# Fitting an antibody to a mixed polar and hydrophobic site

A surface that mixes oily and polar groups poses a chemical problem: a binder must cover the oily ones without stripping water from polar ones that it cannot pair. The site here belonged to an Amphi-Trp domain-containing protein from Planococcaceae, and the binder was an antibody Fv. All structures and effects on binding below were predicted by computation, not measured.

Target sequence: MSKKRTKPAKKVLVDYEEKMSLPFAASYLQQIATKFKEDQRFTLTVGDESFDIVPSSQVELEIKLEQRGSKYKFEIELEWDEAKADQTLSIE

Starting design: VH: QVQLRESGPGLVKPSQTLSLTCTVSGDSVTSDNTAWNWIRQRPGRGLEWIGYIMLLGLTSYNPSLRSRIAISLETAKNQLSLRLSSVSAADTAIYYCARDYYYSSSGYLSAALDFWGQGTLVTVSS VL: DIQMTQSPSSLSASVGDRVTITCRASHNISNKLNWYQQKPGKAPKLLIYAASRLQSGVPSRFSGSGSRTDFTLTISSLQPEDFAAYYCQQSLNNTLTFGQGTRLEIK

Structure prediction before any mutation:
Amino acid sequence: MSKKRTKPAKKVLVDYEEKMSLPFAASYLQQIATKFKEDQRFTLTVGDESFDIVPSSQVELEIKLEQRGSKYKFEIELEWDEAKADQTLSIE
Amino acid sequence: QVQLRESGPGLVKPSQTLSLTCTVSGDSVTSDNTAWNWIRQRPGRGLEWIGYIMLLGLTSYNPSLRSRIAISLETAKNQLSLRLSSVSAADTAIYYCARDYYYSSSGYLSAALDFWGQGTLVTVSS
Amino acid sequence: DIQMTQSPSSLSASVGDRVTITCRASHNISNKLNWYQQKPGKAPKLLIYAASRLQSGVPSRFSGSGSRTDFTLTISSLQPEDFAAYYCQQSLNNTLTFGQGTRLEIK
């Protein structure tokens, strides 16, 4: 057993992947951005279950563009640690 | 053919919650490139957008009504619903549901309300 | 919020006339503007999307033009069945807004 606690297993709460038009995807992303700006949160519903997305006031934004042959993958990720929520003392 | 039909009580008392259902046939409320809208028209007035719901239950609401609106999907029944709380006489209107379809073509990013229900009158009265 | 202002609020015209209705947006909305027709007692019907694209099944006497903030719906030769209210609607952002409407009456 490691002396530091082992990483908890990854738990996937929502996993959605479908083909869609660029205008639809753009509208979806715009709505998410608006909810973060106005409400700092939003809710997703999958079947009968609801999942609250409640980021900390400080987040890590990752933007990554990958190419494999003719295929492209553009990733936007927001990451936060609930254990460190609302820490405002980050310097530099 | 895509068809939408609104249903619900035609009379609601002031301060109660207005509840409507829109049943969709010929399309899925979870289909890609769509968002599902509620629009109303008060007597003698123009069209007023209430809100929409799209994939994974993501909603957008008219800011002037936002605190009173709840829109949800009932995917097993292929339905969307509207709840409008704390109603008054000002909420008397014909309520429509409508599909917003996101058109995709070279260089165009656009959406339009291409299918509408017939509308249902809701009267708020003592 | 993006405000949509239609002009005129009502007008009367004769069968065969050319009719124009204008819509002004408070912000640049590119070509993200739709036009709807609503006949008395009926649900609205999509006429034009993306400012100028004619919806399937809509007669060719209807046309749309404009971009950015100023848009026009034109009926080139008015028919009796064109008596209706007409609404513009912006589709740029996630908060849909309609113009206040234009009532077209046939003389």

Numbering runs sequentially along each chain, without an antibody scheme. Binder residues are marked VH or VL, and unmarked residues are the target's. The site comprised a loop around Tyr16 to Ser21, a helical stretch from Pro23 to Asp39, and a strand from Phe42 to Val46. Each mutant was made from the running best, initially the starting design, and compared with it.

## CDR-H2 and its surroundings

The first mutant combined VH p.Leu56Ala, VH p.Leu58Met and VL p.Leu92Asp. VH Leu56 had rested against Tyr16 and Leu44 and paired its backbone with Thr45. VH Leu58 had lain against Tyr28, Gln31, Lys35 and Phe42, while VL Leu92 grazed Gln30. Carrying these substitutions, the complex was predicted to be less stable than the running best. No reliable binding geometry emerged. Lost hydrophobic packing was a plausible cause, but no single change could be blamed.

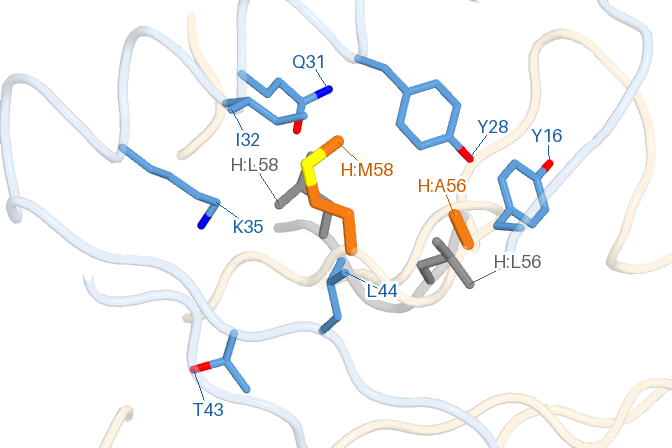
VH p.Leu58Met and p.Leu56Ala are shown near Tyr16, Tyr28 and Leu44, with old side chains gray, new ones orange and target residues blue. Dashes in these pictures mark polar contacts in a single prediction; only those that persist from model to model count as bonds in the text.

Next came VH p.Leu55Arg, p.Ser60Phe and p.Tyr108Thr. VH Leu55 had nestled among Tyr16, Phe24 and Tyr28, VH Ser60 had brushed Gln31, and VH Tyr108 had no lasting contact. Predicted binding worsened. The complex could not be placed with confidence, perhaps because the aromatic cluster was a costly place to bury a charge.

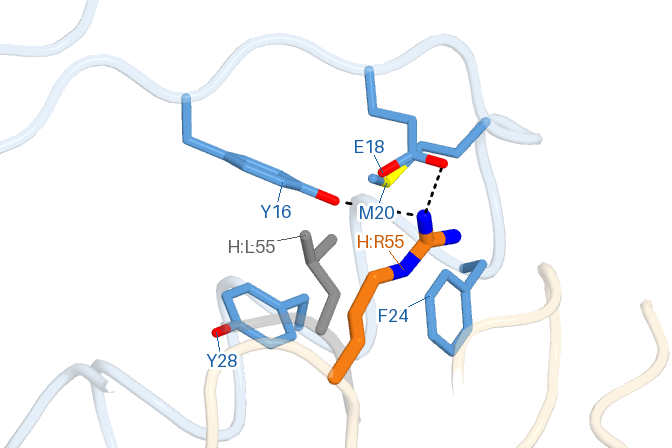
VH p.Leu55Arg is shown with Tyr16, Phe24 and Tyr28.

VH p.Asp32Ser, VH p.Thr59Tyr and VL p.Asn94Leu were tried together. VH Asp32 had touched Met20, the VH Thr59 backbone had hydrogen-bonded to Gln31 and Lys35, and VL Asn94 had bonded to Ser27 while lying against Gln30 and Gln31. Given these changes, the binder was expected to bind about as before, so they were not kept. VH Ser32 bonded to Glu18 and the Lys19 backbone, and VH Tyr59 retained the backbone bonds. VL Leu94 gave up the Ser27 bonds but reached Thr34, while VH Leu55 slipped off Phe24 and Tyr28. Gains and losses may have cancelled.

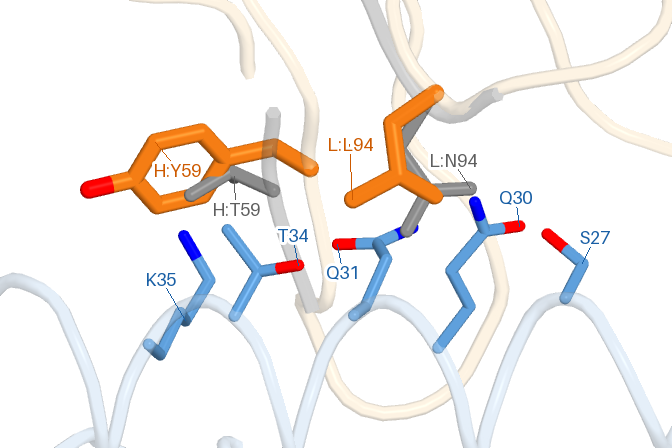
VL p.Asn94Leu and VH p.Thr59Tyr are shown with Ser27, Gln30, Gln31 and Lys35.

VH p.Gly57Tyr put a ring where glycine had only skimmed Thr43 and Thr45. The modelled interface was plausibly as stable as before, and glycine stayed. The tyrosine met Tyr16, Thr45 and Val46 and paired its backbone with Thr45, but the binder shifted: VH Leu55 left Tyr16, and VH Asn33 loosened its hold on Ser21. New contacts apparently came at the price of old ones.

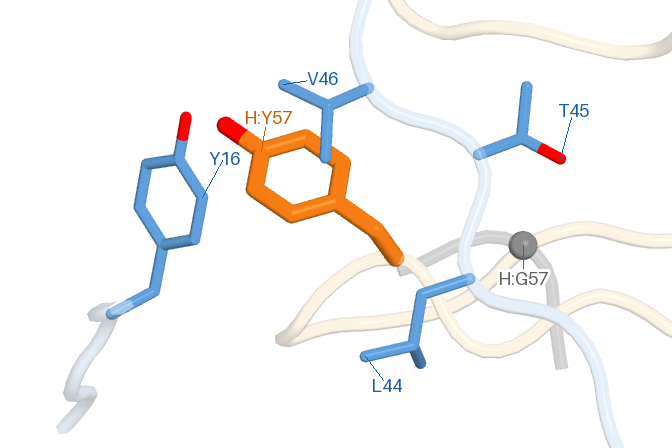
VH p.Gly57Tyr is shown with Tyr16, Thr45 and Val46.

## The loop and the helical face

Another mutant carried VH p.Asp32Asn, p.Tyr103Ser and p.Tyr108Ile. Of the old residues, VH Asp32 had touched Met20, VH Tyr103 had grazed Pro23, and VH Tyr108 had no persistent partner. In the prediction, the set appeared to improve binding, and it became the running best. VH Asn32 hydrogen-bonded to Tyr16 and the Lys19 backbone and leaned on Glu18, while the other new residues made little or no contact. A neutral hydrogen-bond donor may have suited the neighbourhood of Glu18 better than an acid. However, serine there had come with no net gain, and neither change was tested alone.

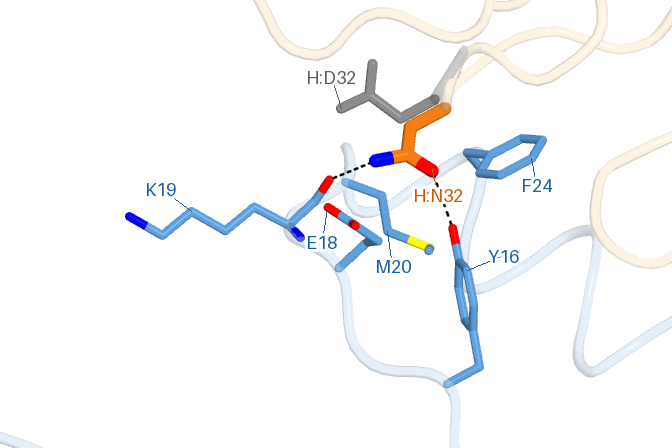
VH p.Asp32Asn is shown with Tyr16, Glu18, Lys19 and Met20.

VH p.Leu58Arg replaced a leucine seated among Tyr28, Gln31, Ile32, Lys35 and Phe42. Carrying it, the binder formed a computed interaction far weaker than that of the running best. No dependable pose was found. Arginine probably fitted poorly in a largely nonpolar recess bordered by the positive Lys35.

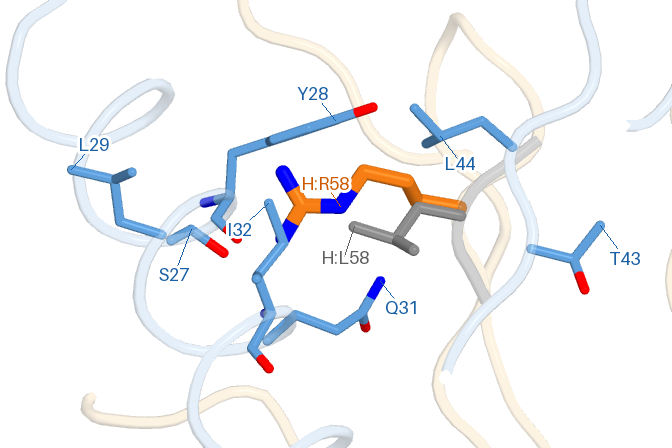
VH p.Leu58Arg, laid onto the earlier design's pose, is shown with Tyr28, Gln31, Ile32 and Leu44.

VH p.Thr34Ser, VH p.Leu109Asn and VL p.Lys32Tyr followed. VH Thr34 had brushed Phe24, VH Leu109 had rested on Pro23, and VL Lys32 had no stable contact. With these substitutions, the modelled complex appeared more stable, and all three were carried forward. The VH replacements kept their predecessors' contacts, and VL Tyr32 just reached Pro23. Elsewhere, VH Leu58 stopped packing against Gln31 and VL Asn94 lost its bond to the Ser27 backbone. These contacts did not account for the gain.

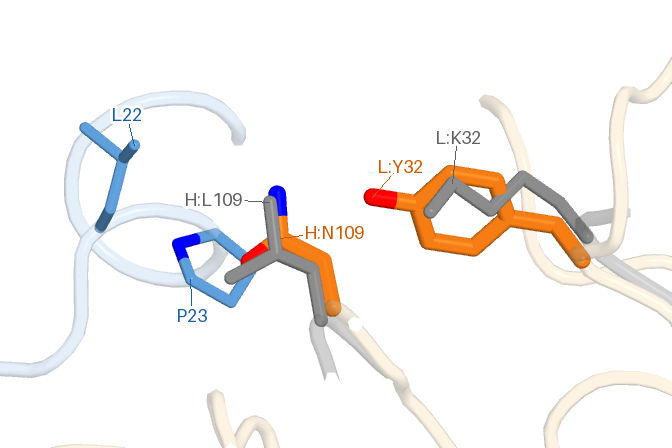
VH p.Leu109Asn and VL p.Lys32Tyr are shown with Leu22 and Pro23.

The next set was VH p.Asn33Ser, p.Ala35Met and p.Tyr102Arg. VH Asn33 had touched Met20 and bonded to the side chain and backbone of Ser21, and VH Ala35 had skimmed Phe24. VH Tyr102 had covered Pro23, Phe24 and Ser27, with a backbone bond to Ser21. Computed binding worsened. VH Ser33 and VH Met35 made only glancing contacts, and VH Arg102 reached Phe24 and Ser27 but not Pro23. Losing the Ser21 bonds and the aromatic cover over Pro23 offered a likely explanation.

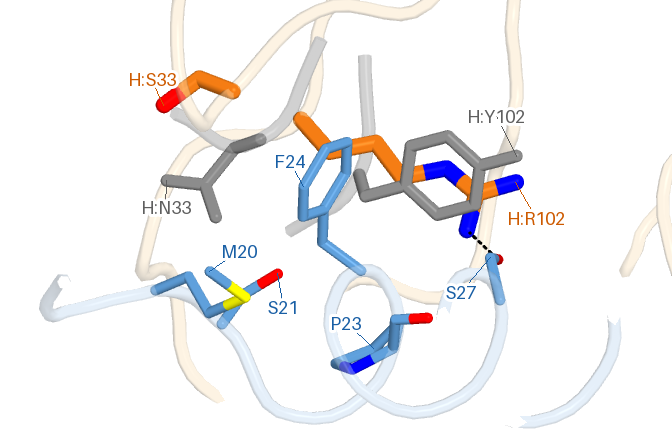
VH p.Tyr102Arg and p.Asn33Ser are shown with Ser21, Pro23, Phe24 and Ser27.

## Around Gln30 and Gln31

VL p.Thr95Pro altered a CDR-L3 residue that had no regular contact with the target. Given this substitution, the binder was predicted to bind better, and the mutant became the running best. Proline made no steady contact either, but VL Asn93 now bonded to Gln30 and VL Asn94 to Gln31, although VH Leu56 and VH Leu58 shed some packing. Proline restricts the backbone, and it may have held the loop in a shape that presented both amides.

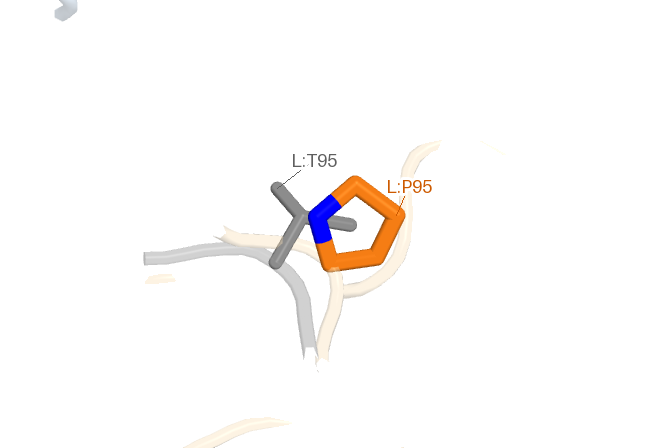
VL p.Thr95Pro is shown, with no target residue close enough to draw.

VL p.Asn93Asp changed the amide that had bonded to Gln30 into an acid. The predicted interface was about as stable as before, and asparagine was retained. Aspartate kept the bond, suggesting that either side chain could serve as an acceptor for the glutamine.

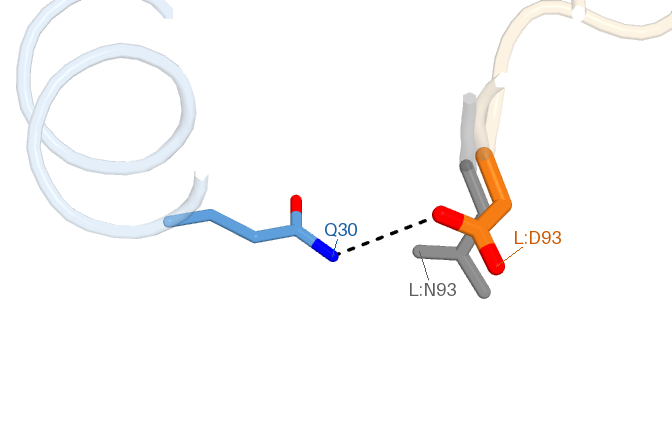
VL p.Asn93Asp is shown with Gln30.

VH p.Tyr52His, p.Gly57Tyr and p.Ser104Tyr came together. VH Tyr52 had bonded to Ser27, VH Gly57 had skimmed Thr43 and Thr45, and VH Ser104 had sat against Pro23. The set appeared to have little effect on modelled binding and was left behind. VH His52 bonded to Gln31, which lost its bonds to VH Ser60 and VL Asn94. VH Tyr57 lay against Thr45, and VH Tyr104 hardly reached Pro23. The interface seemed to have exchanged partners without profit.

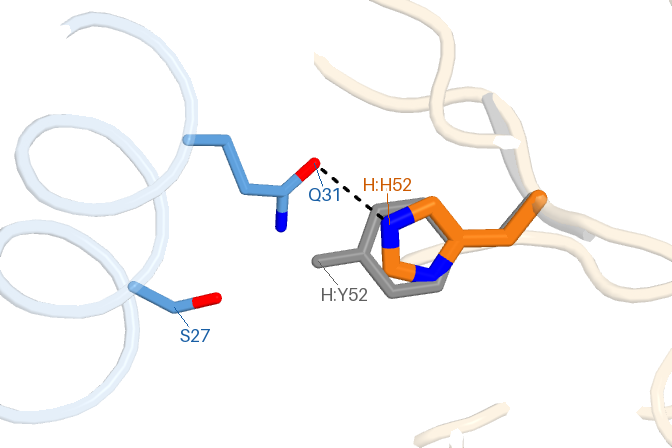
VH p.Tyr52His is shown with Ser27 and Gln31.

## The aromatic patch and the loops around it

VH p.Asp100Leu removed a CDR-H3 charge that had no sustained contact with the target. Carrying it, the binder formed a predicted interaction stronger than that of the running best, which it replaced. Leucine also stayed clear of the target, but nearby VH Tyr102 gained a hydrogen bond to Ser27. The effect was presumably indirect, perhaps through the shape of the loop, since that bond had also appeared in the previous mutant without a net gain.

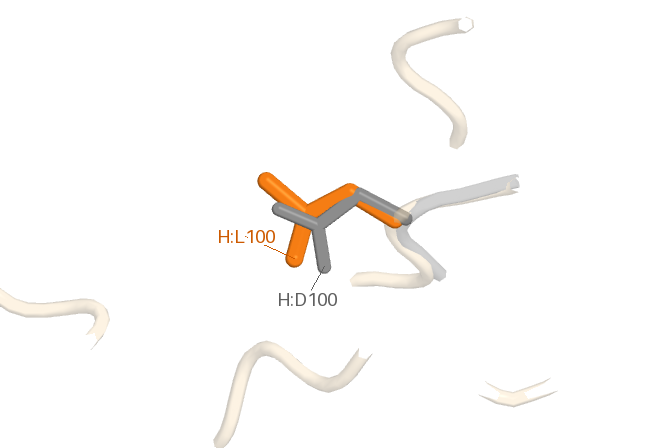
VH p.Asp100Leu is shown, with no target residue near enough to appear.

A further mutant combined VH p.Leu55Tyr, VH p.Leu56Lys and VL p.Leu92Ile. The VH leucines had together covered Tyr16, Phe24, Tyr28 and Leu44, and VL Leu92 had grazed Gln30. The computed complex appeared far less stable than the running best and had no trustworthy pose. Crowding by the ring or burial of the lysine could each have been responsible.

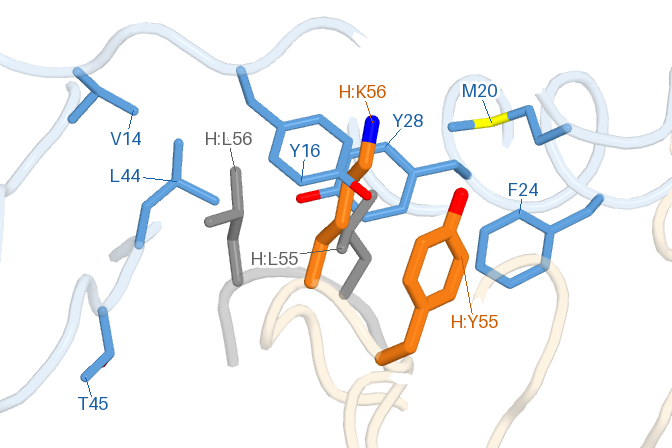
VH p.Leu56Lys and p.Leu55Tyr, laid onto the earlier design's pose, are shown with Tyr16, Phe24, Tyr28 and Leu44.

VL p.Tyr32Arg replaced the ring that had lightly touched Pro23. Predicted binding worsened. Arginine, like the original lysine, found no steady partner. A neutral ring may have suited the edge of Pro23 better than a flexible cation, though so light a contact was thin evidence.

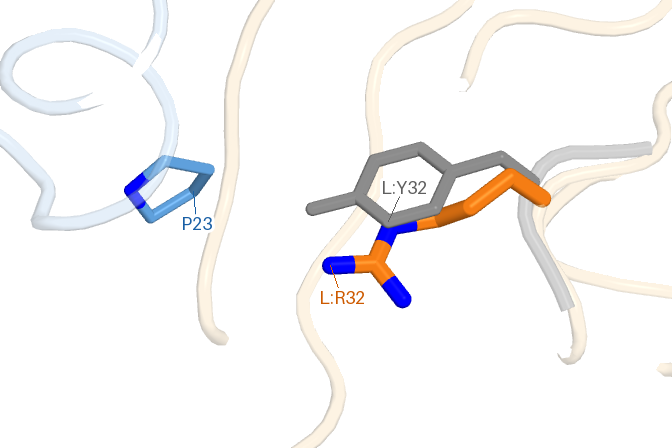
VL p.Tyr32Arg is shown with Pro23.

VH p.Tyr52Gln, p.Leu55Gly and p.Ser60Asn were then combined. VH Tyr52 had bonded to Ser27 and VH Ser60 to Gln31, while VH Leu55 had filled the space among Tyr16, Phe24 and Tyr28. Given these changes, the binder was expected to bind far worse. VH Gln52 bonded to Gln31, VH Asn60 merely brushed it, and VH Gly55 scarcely reached Tyr28 and Thr45. Emptying the aromatic patch was the likeliest cause, though it was not isolated.

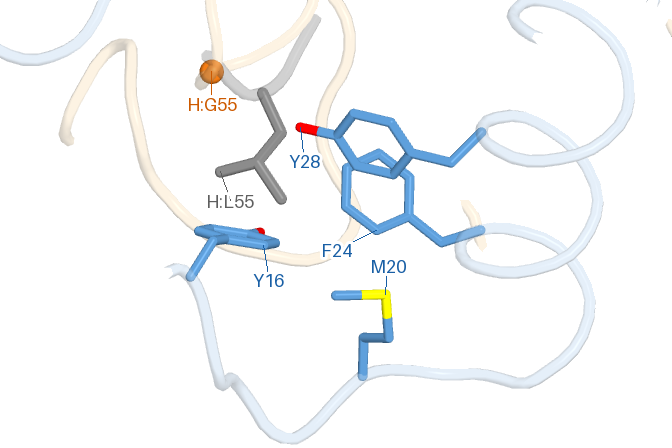
VH p.Leu55Gly is shown with Tyr16, Phe24 and Tyr28.

VH p.Leu56Ile exchanged isomers at the position that had packed against Tyr16 and Leu44 and paired with the Thr45 backbone. The modelled interface was plausibly far less stable. Isoleucine kept those contacts and added Val46, while VH Asn33 lost Met20, so the contacts gave no clear reason for so large a drop. The position may have required leucine's particular shape, which branches farther from the backbone.

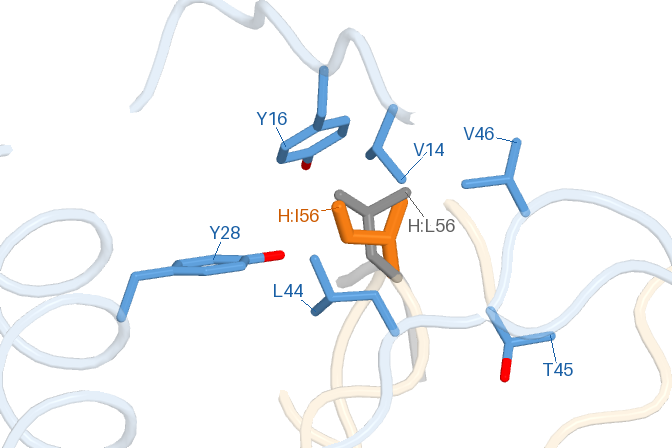
VH p.Leu56Ile is shown with Tyr16, Leu44, Thr45 and Val46.

VH p.Met54Val, p.Leu56Trp and p.Thr59Glu formed another set. VH Met54 had lain against Phe24 and Tyr28, VH Leu56 against Tyr16 and Leu44, and the VH Thr59 backbone had bonded to Lys35. Together they appeared to impair predicted binding severely, leaving no credible pose. A shorter side chain and a much bulkier one may both have spoiled a close fit.

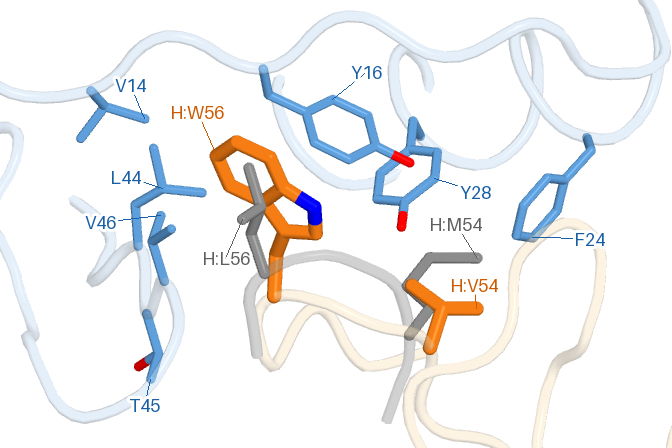
VH p.Leu56Trp and p.Met54Val are shown with Tyr16, Phe24, Tyr28 and Leu44.

## The whole interface

The best design overall was the running best established by VH p.Asp100Leu. It also carried VH p.Asp32Asn, p.Thr34Ser, p.Tyr103Ser, p.Tyr108Ile and p.Leu109Asn, with VL p.Lys32Tyr and p.Thr95Pro. It was predicted to bind far better than the starting design, although confidence in its interface was only moderate.

Final design: VH: QVQLRESGPGLVKPSQTLSLTCTVSGDSVTSNNSAWNWIRQRPGRGLEWIGYIMLLGLTSYNPSLRSRIAISLETAKNQLSLRLSSVSAADTAIYYCARLYYSSSSGINSAALDFWGQGTLVTVSS VL: DIQMTQSPSSLSASVGDRVTITCRASHNISNYLNWYQQKPGKAPKLLIYAASRLQSGVPSRFSGSGSRTDFTLTISSLQPEDFAAYYCQQSLNNPLTFGQGTRLEIK

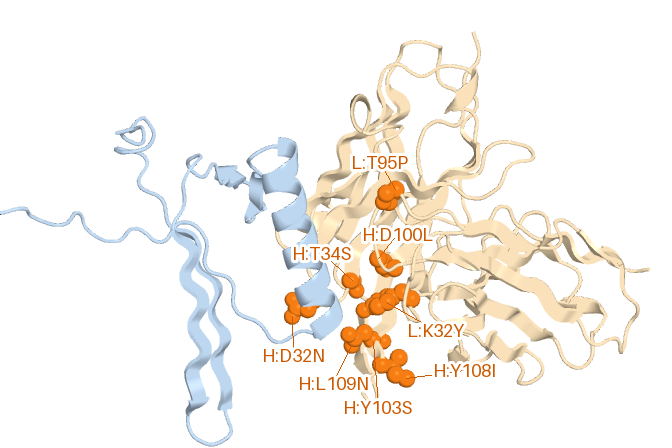
The final complex is shown with the target pale blue, the binder pale orange and side chains that differ from the start as orange spheres.

The predictions favored keeping the hydrophobic core of CDR-H2: VH Met54, Leu55, Leu56 and Leu58 against Tyr16, Phe24, Tyr28, Phe42 and Leu44, with backbone pairing to Thr45. Every mutant that altered this core fared worse, though only positions 56 and 58 were changed alone.

Around the core, they favored neutral polar groups: VH Asn32 and Asn33 along Lys19 to Ser21, and VL Asn93 and Asn94 facing Gln30 and Gln31, with aspartate tolerated at VL 93. The favored design also kept the ring of VH Tyr102 over Pro23 and Phe24, and an untested salt bridge from VH Arg66 to Glu38 and Asp39. Both gains traced to single substitutions, VL Pro95 and VH Leu100, came from residues that supported the loops without steadily touching the target. The changes to avoid, by these predictions, were a charge, a cavity or an altered shape in the hydrophobic core, and arginine in place of the tyrosines beside Pro23.